# Side-chain changes in a nanobody against a methyl-accepting chemotaxis protein

The nanobody covers a helical surface on a methyl-accepting chemotaxis protein from Alphaproteobacteria. Two stretches of the target sequence, which may represent one domain of the protein, form this surface and present a mixture of hydrophobic, polar and charged side chains. All structures and binding outcomes described here are computational predictions, and none comes from an experiment.

Target sequence: MLTCLALVAFNVASLGDIPKMATDLEAEARTLAAVSTFSPDFVSRIEAFSGDAQRLSTSLQNAGVGQDMPCIFQGIANDAQERAAEFTDADTQTEQDAAFMNLRVLMEDTVMLAPLAASAAADRADERNIALR

Starting nanobody: QVQLQESGGGLVQPGGSLRLSCAASGSITENNIVGWYRQAPGKQREPVAISILWWFVLYAEPVKGRFTISRDNAQNKVYLQMNSLKPEDTAVYYCWLYSHETGEESWGQGTQVTVSS

Backbone model:
């Protein structure tokens, strides 16, 4: 299933940054998964999460880490933009409840997947004897 | 609470195939993560195949290309097709489900798979 656009990897992103980026994304996801009430900055927080997932995807691609990892986090970034739009478009309590459930699904799945990016980066560093930051 | 029941395990020769089936007592929806775990004698239970993000499947490295998870939400079933079986695949295989709605996970009772000549 090769639906993710693969960019030619230039080694411009530091392999050593990926574990912290993954840990930070996991922490963002845990925070967003726990939200059950709307706040004024909530949509912008979801959009920031999407940007962070996109940056992790790009860094994984550029460092040549894992064949599926860049596609996973690109998909998460895309899904997060859709979650943000669902909150913007929700007019009823039922639509808001669905938007919160959809967000919780994405965020809990991200919590499960983000540590794999850190593990893949550590494995890559061991292969090349590169010190991780 | 969803109840899970596995079937399809057994004794098979190396290189053979088995298809495991898992029947759920309730609906399987996009708000569920479903998967298969296994536990070999003397080892910790480990993930084998996890259907996650509704559009992605995470396979354990030793089973990639040999095992395929699938799900039939209309019939509330999850399957694991196991091909090119090896002695190291010998284990009790457990169906697993996580509900994002309740935060709870469910486990089947397990089905034995033995790969031996």
């Amino acid at each position: 299933m090769l639906t993710c656009l693969a960019l030619v990897a230039f080694n411009v992103a530091s392999l050593g940054d990926i574990p912290k980026m993954a840990t930070d994304l996991e922490a963002e996801a845990r925070t967003l998964a726990a939200v059950s009430t709307f706040s004024p900055d909530f949509v912008s927080r979801i959009e920031a999460f999407s940007g962070d997932a996109q940056r992790l995807s790009t860094s994984l691609q550029n460092a040549g880490v894992g064949q599926d990892m860049p596609c996973i986090f690109q998909g998460i970034a895309n899904d997060a933009q859709e979650r943000a739009a669902e909150f913007t478009d929700a007019d009823t309590q039922t639509e808001q409840d669905a938007a919160f459930m959809n967000l919780r699904v994405l965020m809990e799945d991200t919590v499960m997947l983000a540590p794999l990016a850190a593990s893949a980066a550590a494995d890559r560093a061991d292969e090349r004897n590169i010190a991780l930051r | 609470q969803v109840q899970l029941q596995e079937s399809g395990g057994g004794l098979v020769q190396p290189g053979g195939s088995l298809r495991l089936s898992c029947a759920a007592s309730g609906s399987i929806t996009e708000n569920n993560i479903v998967g298969w775990y296994r536990q070999a004698p003397g080892k910790q239970r480990e993930p084998v195949a996890i259907s996650i993000l509704w559009w992605f499947v995470l396979y354990a490295e030793p089973v990639k290309g040999r095992f395929t998870i699938s799900r039939d939400n209309a019939q509330n079933k999850v399957y694991l097709q196991m091909n090119s079986l090896k002695p190291e695949d010998t284990a009790v295989y457990y169906c697993w489900l996580y509900s994002h709605e309740t935060g709870e996970e469910s486990w089947g009772q397990g089905t034995q798979v033995t790969v031996s000549s």

Residues are numbered sequentially along each chain, without an antibody numbering scheme. In the starting model, the binder's CDR2 loop lies against target residues between D68 and D79 and between D109 and L116. CDR3 meets the target from M101 to D109, and N31 of CDR1 touches target M101. Each variant is made from and compared with the reference, the best design so far, which is initially the starting nanobody.

## 1. I33Y

With I33Y in CDR1, predicted affinity falls sharply. The original isoleucine only grazes target D109 and M112. The tyrosine variant cannot be placed reliably on the target, so no new contacts are available to explain the loss. The starting design remains the reference.

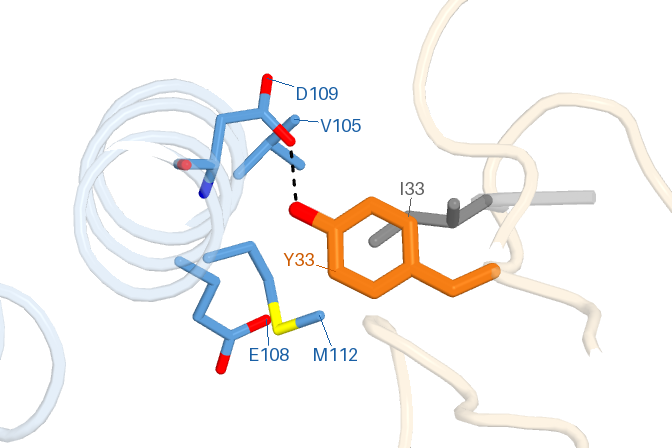
I33Y is shown with the old side chain in gray, the new one in orange, and target V105, E108, D109 and M112 in blue. Each close-up shows one of several predicted models, with close polar atoms joined by dashes; the discussion ignores those that don't recur across predictions.

## 2. I33R

I33R, at the same position, gives a better predicted binder. Where isoleucine makes only marginal contact, arginine forms a salt bridge with target D109, donates a hydrogen bond to the backbone of E108 and rests against M112. Its long, flexible chain and positive tip probably suit a site where an acidic group lies beside hydrophobic surface. Although binder F56 loses contact with target D68, this variant becomes the reference.

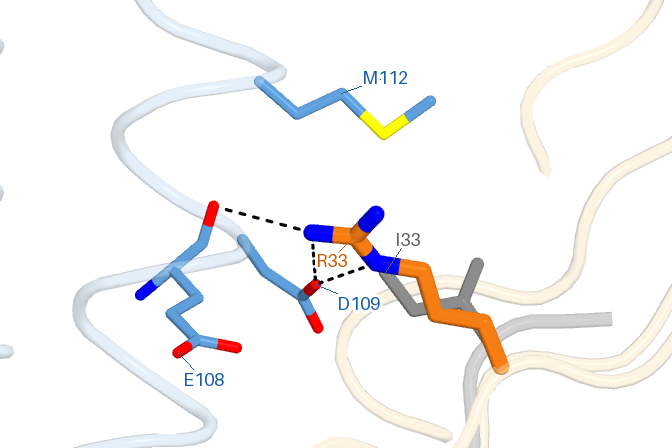
I33R is shown beside target E108, D109 and M112.

## 3. I52V

Computed binding goes up with I52V in CDR2. Valine, one carbon smaller, keeps the hydrophobic contacts with target M112 and L113 but not the contact with D109 in this model. Nearby, binder W54 gains contacts with target N102, V105 and L106, suggesting that the smaller residue lets the loop settle differently. The reference now carries I33R/I52V.

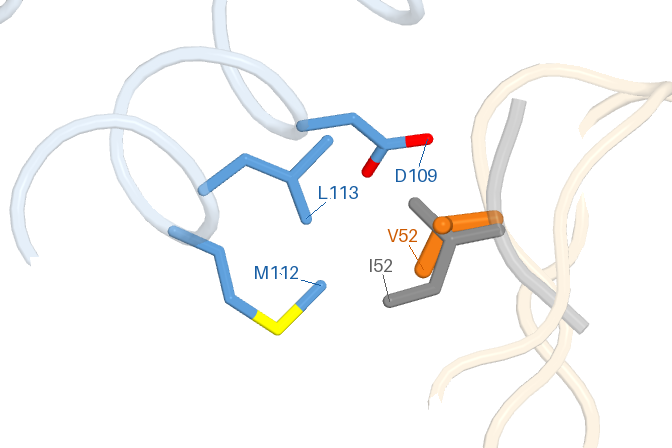
I52V appears with target D109, M112 and L113.

## 4. W55D

The CDR2 change W55D makes the nanobody far less likely to bind, by the model. Tryptophan lies against target M1, I72 and G75 and hydrogen-bonds to D79, whereas aspartate holds no stable contact. The binder shifts, and its R33 and V52 both lose contact with target M112. Aspartate removes a broad hydrophobic face and may also be repelled by target D79. W55 is retained.

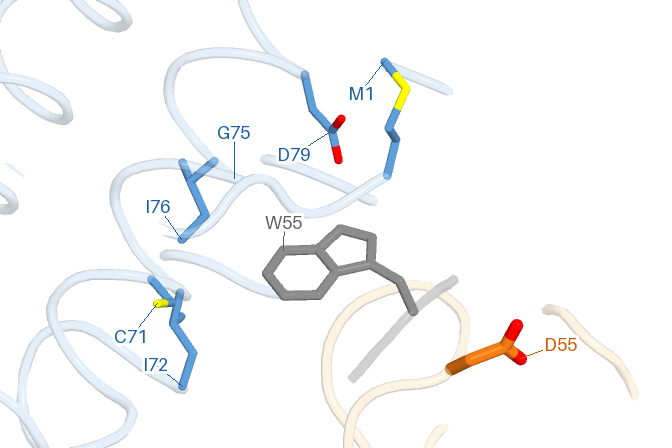
W55D is drawn among target M1, C71, I72, G75, I76 and D79.

## 5. W55F

With W55F, predicted affinity also falls steeply. Phenylalanine is aromatic, yet it sustains none of the tryptophan's contacts, and binder R33 and V52 again come away from target M112. Its ring is smaller and lacks the NH that can donate a hydrogen bond to target D79. Together, the two changes at this position suggest that the site needs the size of the indole ring, its donor, or both. The reference is unchanged.

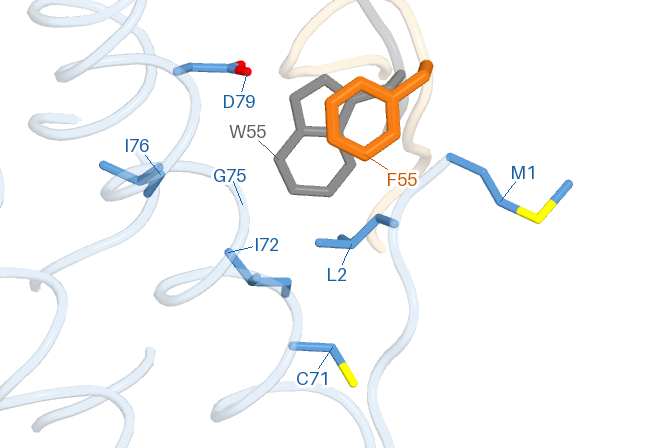
W55F is shown near target M1, I72, G75 and D79.

## 6. R33I

R33I restores the starting residue in CDR1 and yields a much poorer predicted binder. It removes the salt bridge to target D109 and the hydrogen bond to the E108 backbone, and the model finds no dependable arrangement for the complex. This variant differs from the start only by I52V, so valine seems insufficient to secure the interface by itself. R33 stays.

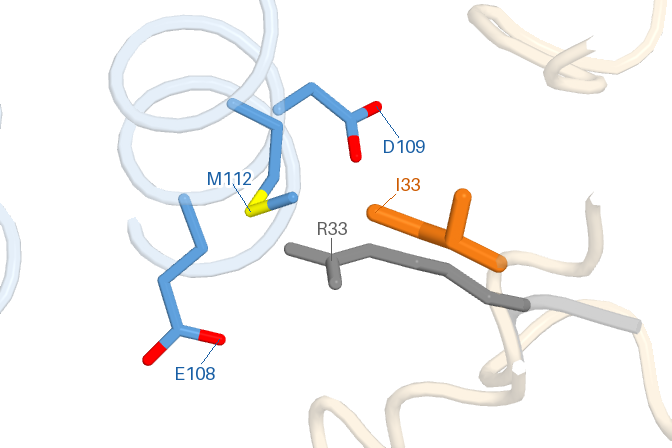
R33I appears next to target E108, D109 and M112.

## 7. Y98T

Computed binding goes down markedly with Y98T in CDR3. Tyrosine hydrogen-bonds to target E108, while threonine makes no lasting contact, probably because its hydroxyl sits too close to the backbone to reach. The hydrogen bonds from binder R33 to the target E108 backbone and from binder H100 to target D109 also disappear. The reference keeps Y98.

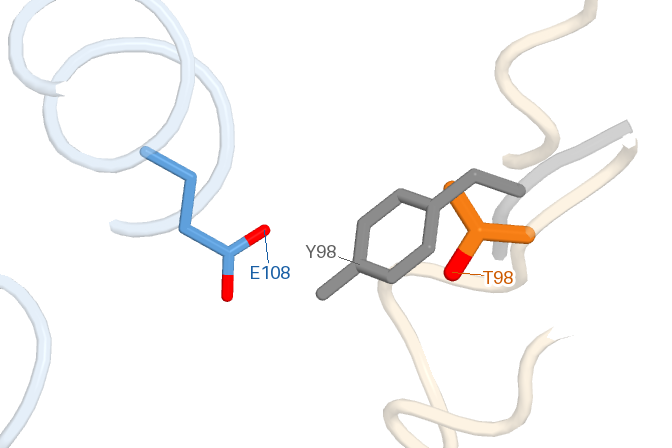
Y98T is shown with target E108.

## 8. L58Y

L58Y in CDR2 produces a far poorer predicted binder. Leucine sits against target L113 and L116, whereas tyrosine keeps L116 and exchanges L113 for M69. Binder W96 and Y98 gain contact with target M112, but binder V52 loses it, and binder R33 loses its hydrogen bond to the target backbone. The larger, more polar ring may disturb the fit across this hydrophobic patch, so that the new contacts do not compensate. The change is not kept.

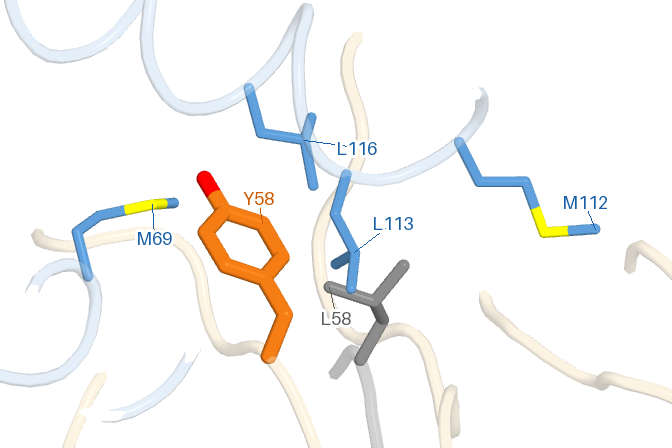
L58Y is drawn with target M69, M112, L113 and L116.

## 9. W54R

Predicted affinity rises with W54R in CDR2. Tryptophan touches target R83, N102, V105 and L106. Arginine keeps only the contacts with N102 and V105, but adds a hydrogen bond to N102, while binder L53 loses contact with target L106. A flexible hydrogen-bond donor may suit this partly polar patch better than a rigid ring, and no salt bridge appears for the new residue. The reference becomes I33R/I52V/W54R.

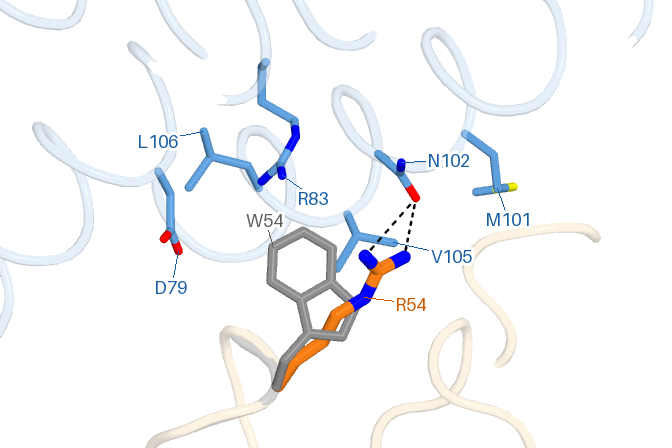
W54R is shown among target D79, R83, M101, N102, V105 and L106.

## 10. R33I

When R33I is made in the presence of R54, computed binding goes down. Isoleucine touches target D109 but cannot replace the arginine's salt bridge or hydrogen bond, and the contact with M112 is lost. The penalty is smaller than in variant 6, which suggests that binder R54 makes the interface less dependent on R33. Arginine is still preferred and is retained.

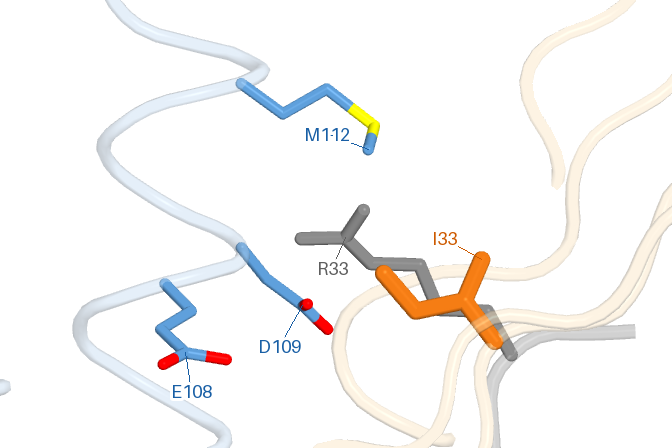
R33I is drawn beside target E108, D109 and M112.

## 11. H100Y

H100Y in CDR3 leaves predicted affinity about the same. Like histidine, tyrosine hydrogen-bonds through its backbone to target R104, lies against V105 and E108, and hydrogen-bonds to D109. It adds packing against target D109 but lacks the hydrogen bond to E108, and binder R33 loses its bond to the E108 backbone. These gains and losses may roughly cancel. The reference keeps H100.

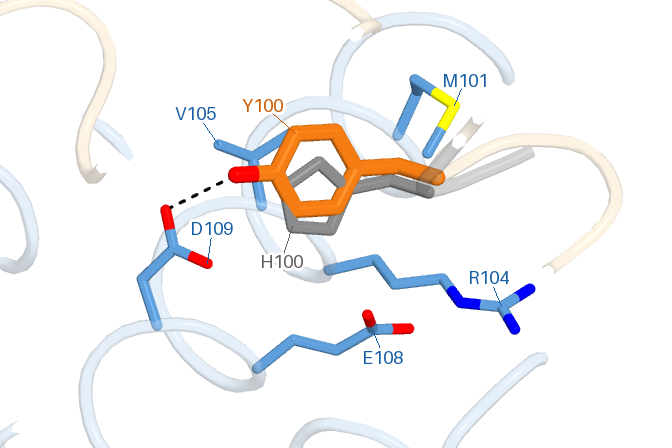
H100Y appears with target M101, R104, V105, E108 and D109.

## 12. R33Y

With R33Y, the design is much less likely to bind, by the model. Tyrosine engages target E108, D109 and M112 and forms hydrogen bonds there, but it cannot make a salt bridge. In CDR2, L53 loses its contact with target I76 and its backbone hydrogen bond to D109, and binder R54 loses its hydrogen bond to target N102. The ring appears to fit at the expense of the neighboring loop, and the change is discarded.

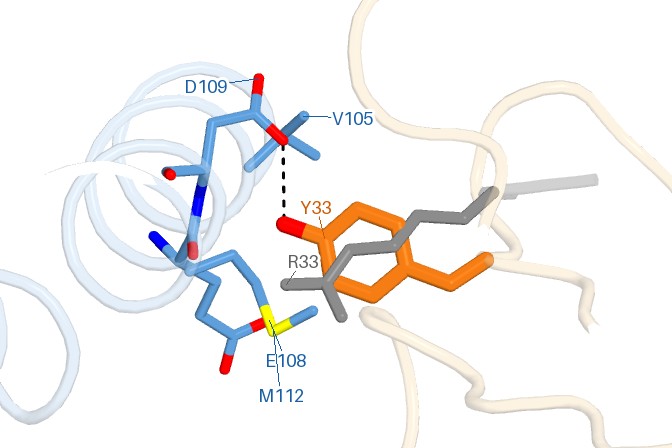
R33Y is shown near target V105, E108, D109 and M112.

## 13. R33P

Predicted affinity falls sharply with R33P. Proline retains contact with target M112 but offers neither a charge nor a hydrogen-bond donor, and its ring may constrain CDR1. Binder N31 leaves target M101, while binder R54 loses its packing against target N102 and V105 and lies near the like-charged R83. The reference is unchanged.

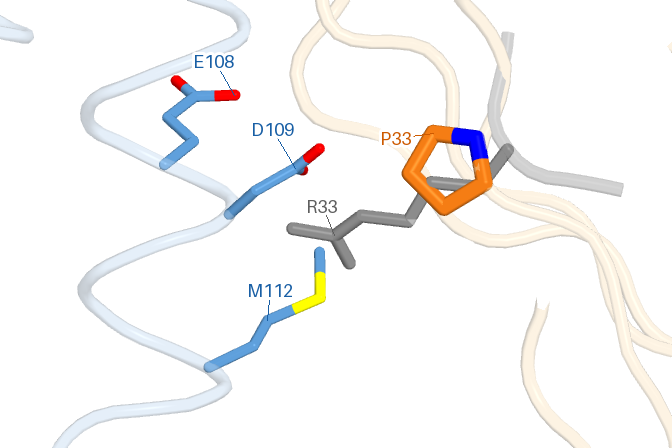
R33P is drawn with target E108, D109 and M112.

## 14. R33W

R33W gives a much poorer predicted binder. Tryptophan covers target E108, D109 and M112 and hydrogen-bonds to D109, but the salt bridge is gone. As with tyrosine, binder L53 loses target I76 and binder R54 loses its hydrogen bond to target N102. The repeated pattern supports the inference that a large ring here disturbs CDR2. R33 is kept.

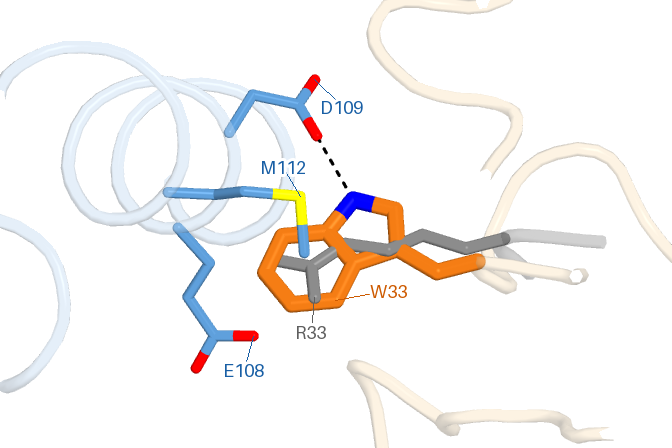
R33W appears beside target E108, D109 and M112.

## 15. R33H

Computed binding goes down with R33H, though less than with the larger rings. Histidine hydrogen-bonds to target D109 and touches M112, without the arginine's salt bridge or its bond to the E108 backbone. Binder R54 loses packing against target N102, but the CDR2 hydrogen bonds survive. Histidine is probably easier to accommodate but, being mostly neutral, a weaker partner for an aspartate. The reference retains arginine.

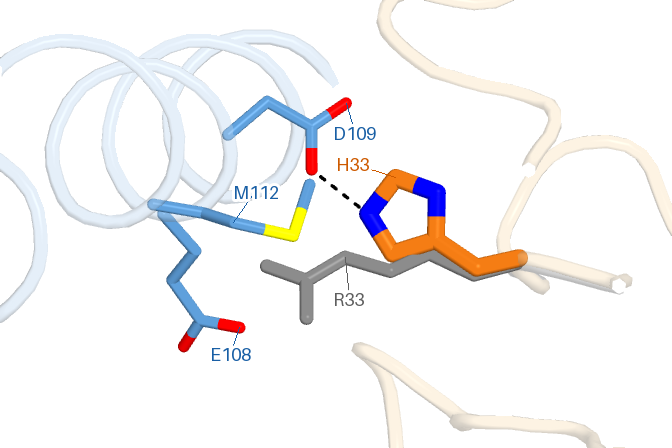
R33H is shown with target E108, D109 and M112.

## 16. F56G

F56G in CDR2 makes binding far less likely, by the model. Phenylalanine rests on target I72, and glycine has no side chain to take its place. The binder shifts, with its N31 leaving target M101 and its L53 leaving target I76. A new salt bridge between binder R54 and target D79 does not offset the loss. Both the missing hydrophobic contact and a more flexible loop could contribute, and F56 is retained.

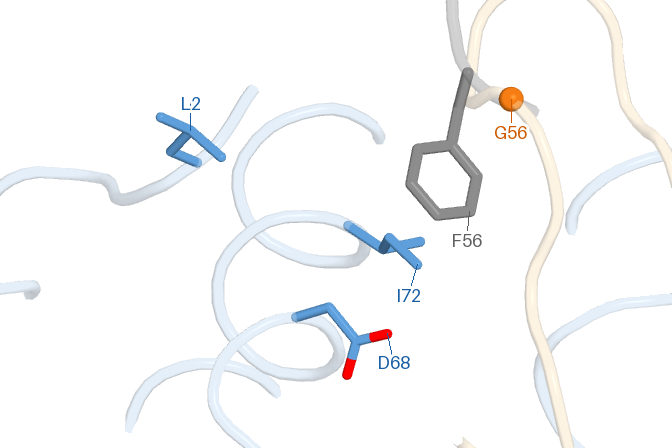
F56G is drawn near target L2, D68 and I72.

## The resulting design

The best design overall is variant 9, carrying I33R/I52V/W54R. Its predicted affinity is far higher than that of the starting nanobody, and its interface is modelled with confidence.

Final nanobody: QVQLQESGGGLVQPGGSLRLSCAASGSITENNRVGWYRQAPGKQREPVAISVLRWFVLYAEPVKGRFTISRDNAQNKVYLQMNSLKPEDTAVYYCWLYSHETGEESWGQGTQVTVSS

In this model, binder V52 touches target D109 as well as M112 and L113, so the loss of that contact in variant 3 is not a fixed feature of valine. The binder's framework residue K64 also forms a salt bridge with target D68, although no variant tests its contribution.

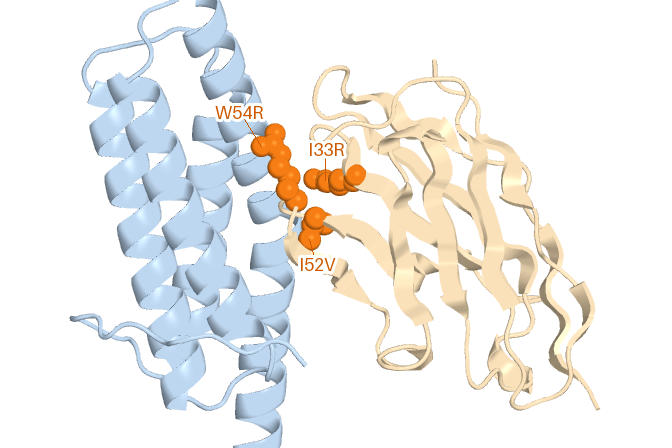
The whole final complex is shown with the target in pale blue, the binder in pale orange and the side chains that differ from the start as orange spheres.

## What this target asks of a binder

The predictions favor a binder that gives the target's acidic residues charged or hydrogen-bonding partners while covering the hydrophobic surface beside them. Around target E108 and D109, they favor arginine at binder position 33 and the long reach of tyrosine at 98, with either histidine or tyrosine at 100. At binder position 54, facing target N102 and V105, arginine is preferred to tryptophan.

Elsewhere in CDR2, the preferred residues are hydrophobic and specific in size. The model favors tryptophan at 55, which can both cover target I72 and G75 and donate to D79, and phenylalanine at binder position 56 against target I72. Over target M112, L113 and L116, it favors compact aliphatic side chains, valine at binder position 52 and leucine at 58. Binder L53 also lies in the interface but is not varied.

The predictions argue against large rings or proline at binder position 33, and against giving up the positive charge there. They also disfavor tyrosine at 58 and the smaller replacements tried at 55, 56 and 98. New contacts at a changed residue do not ensure higher predicted affinity, especially when neighboring residues lose theirs.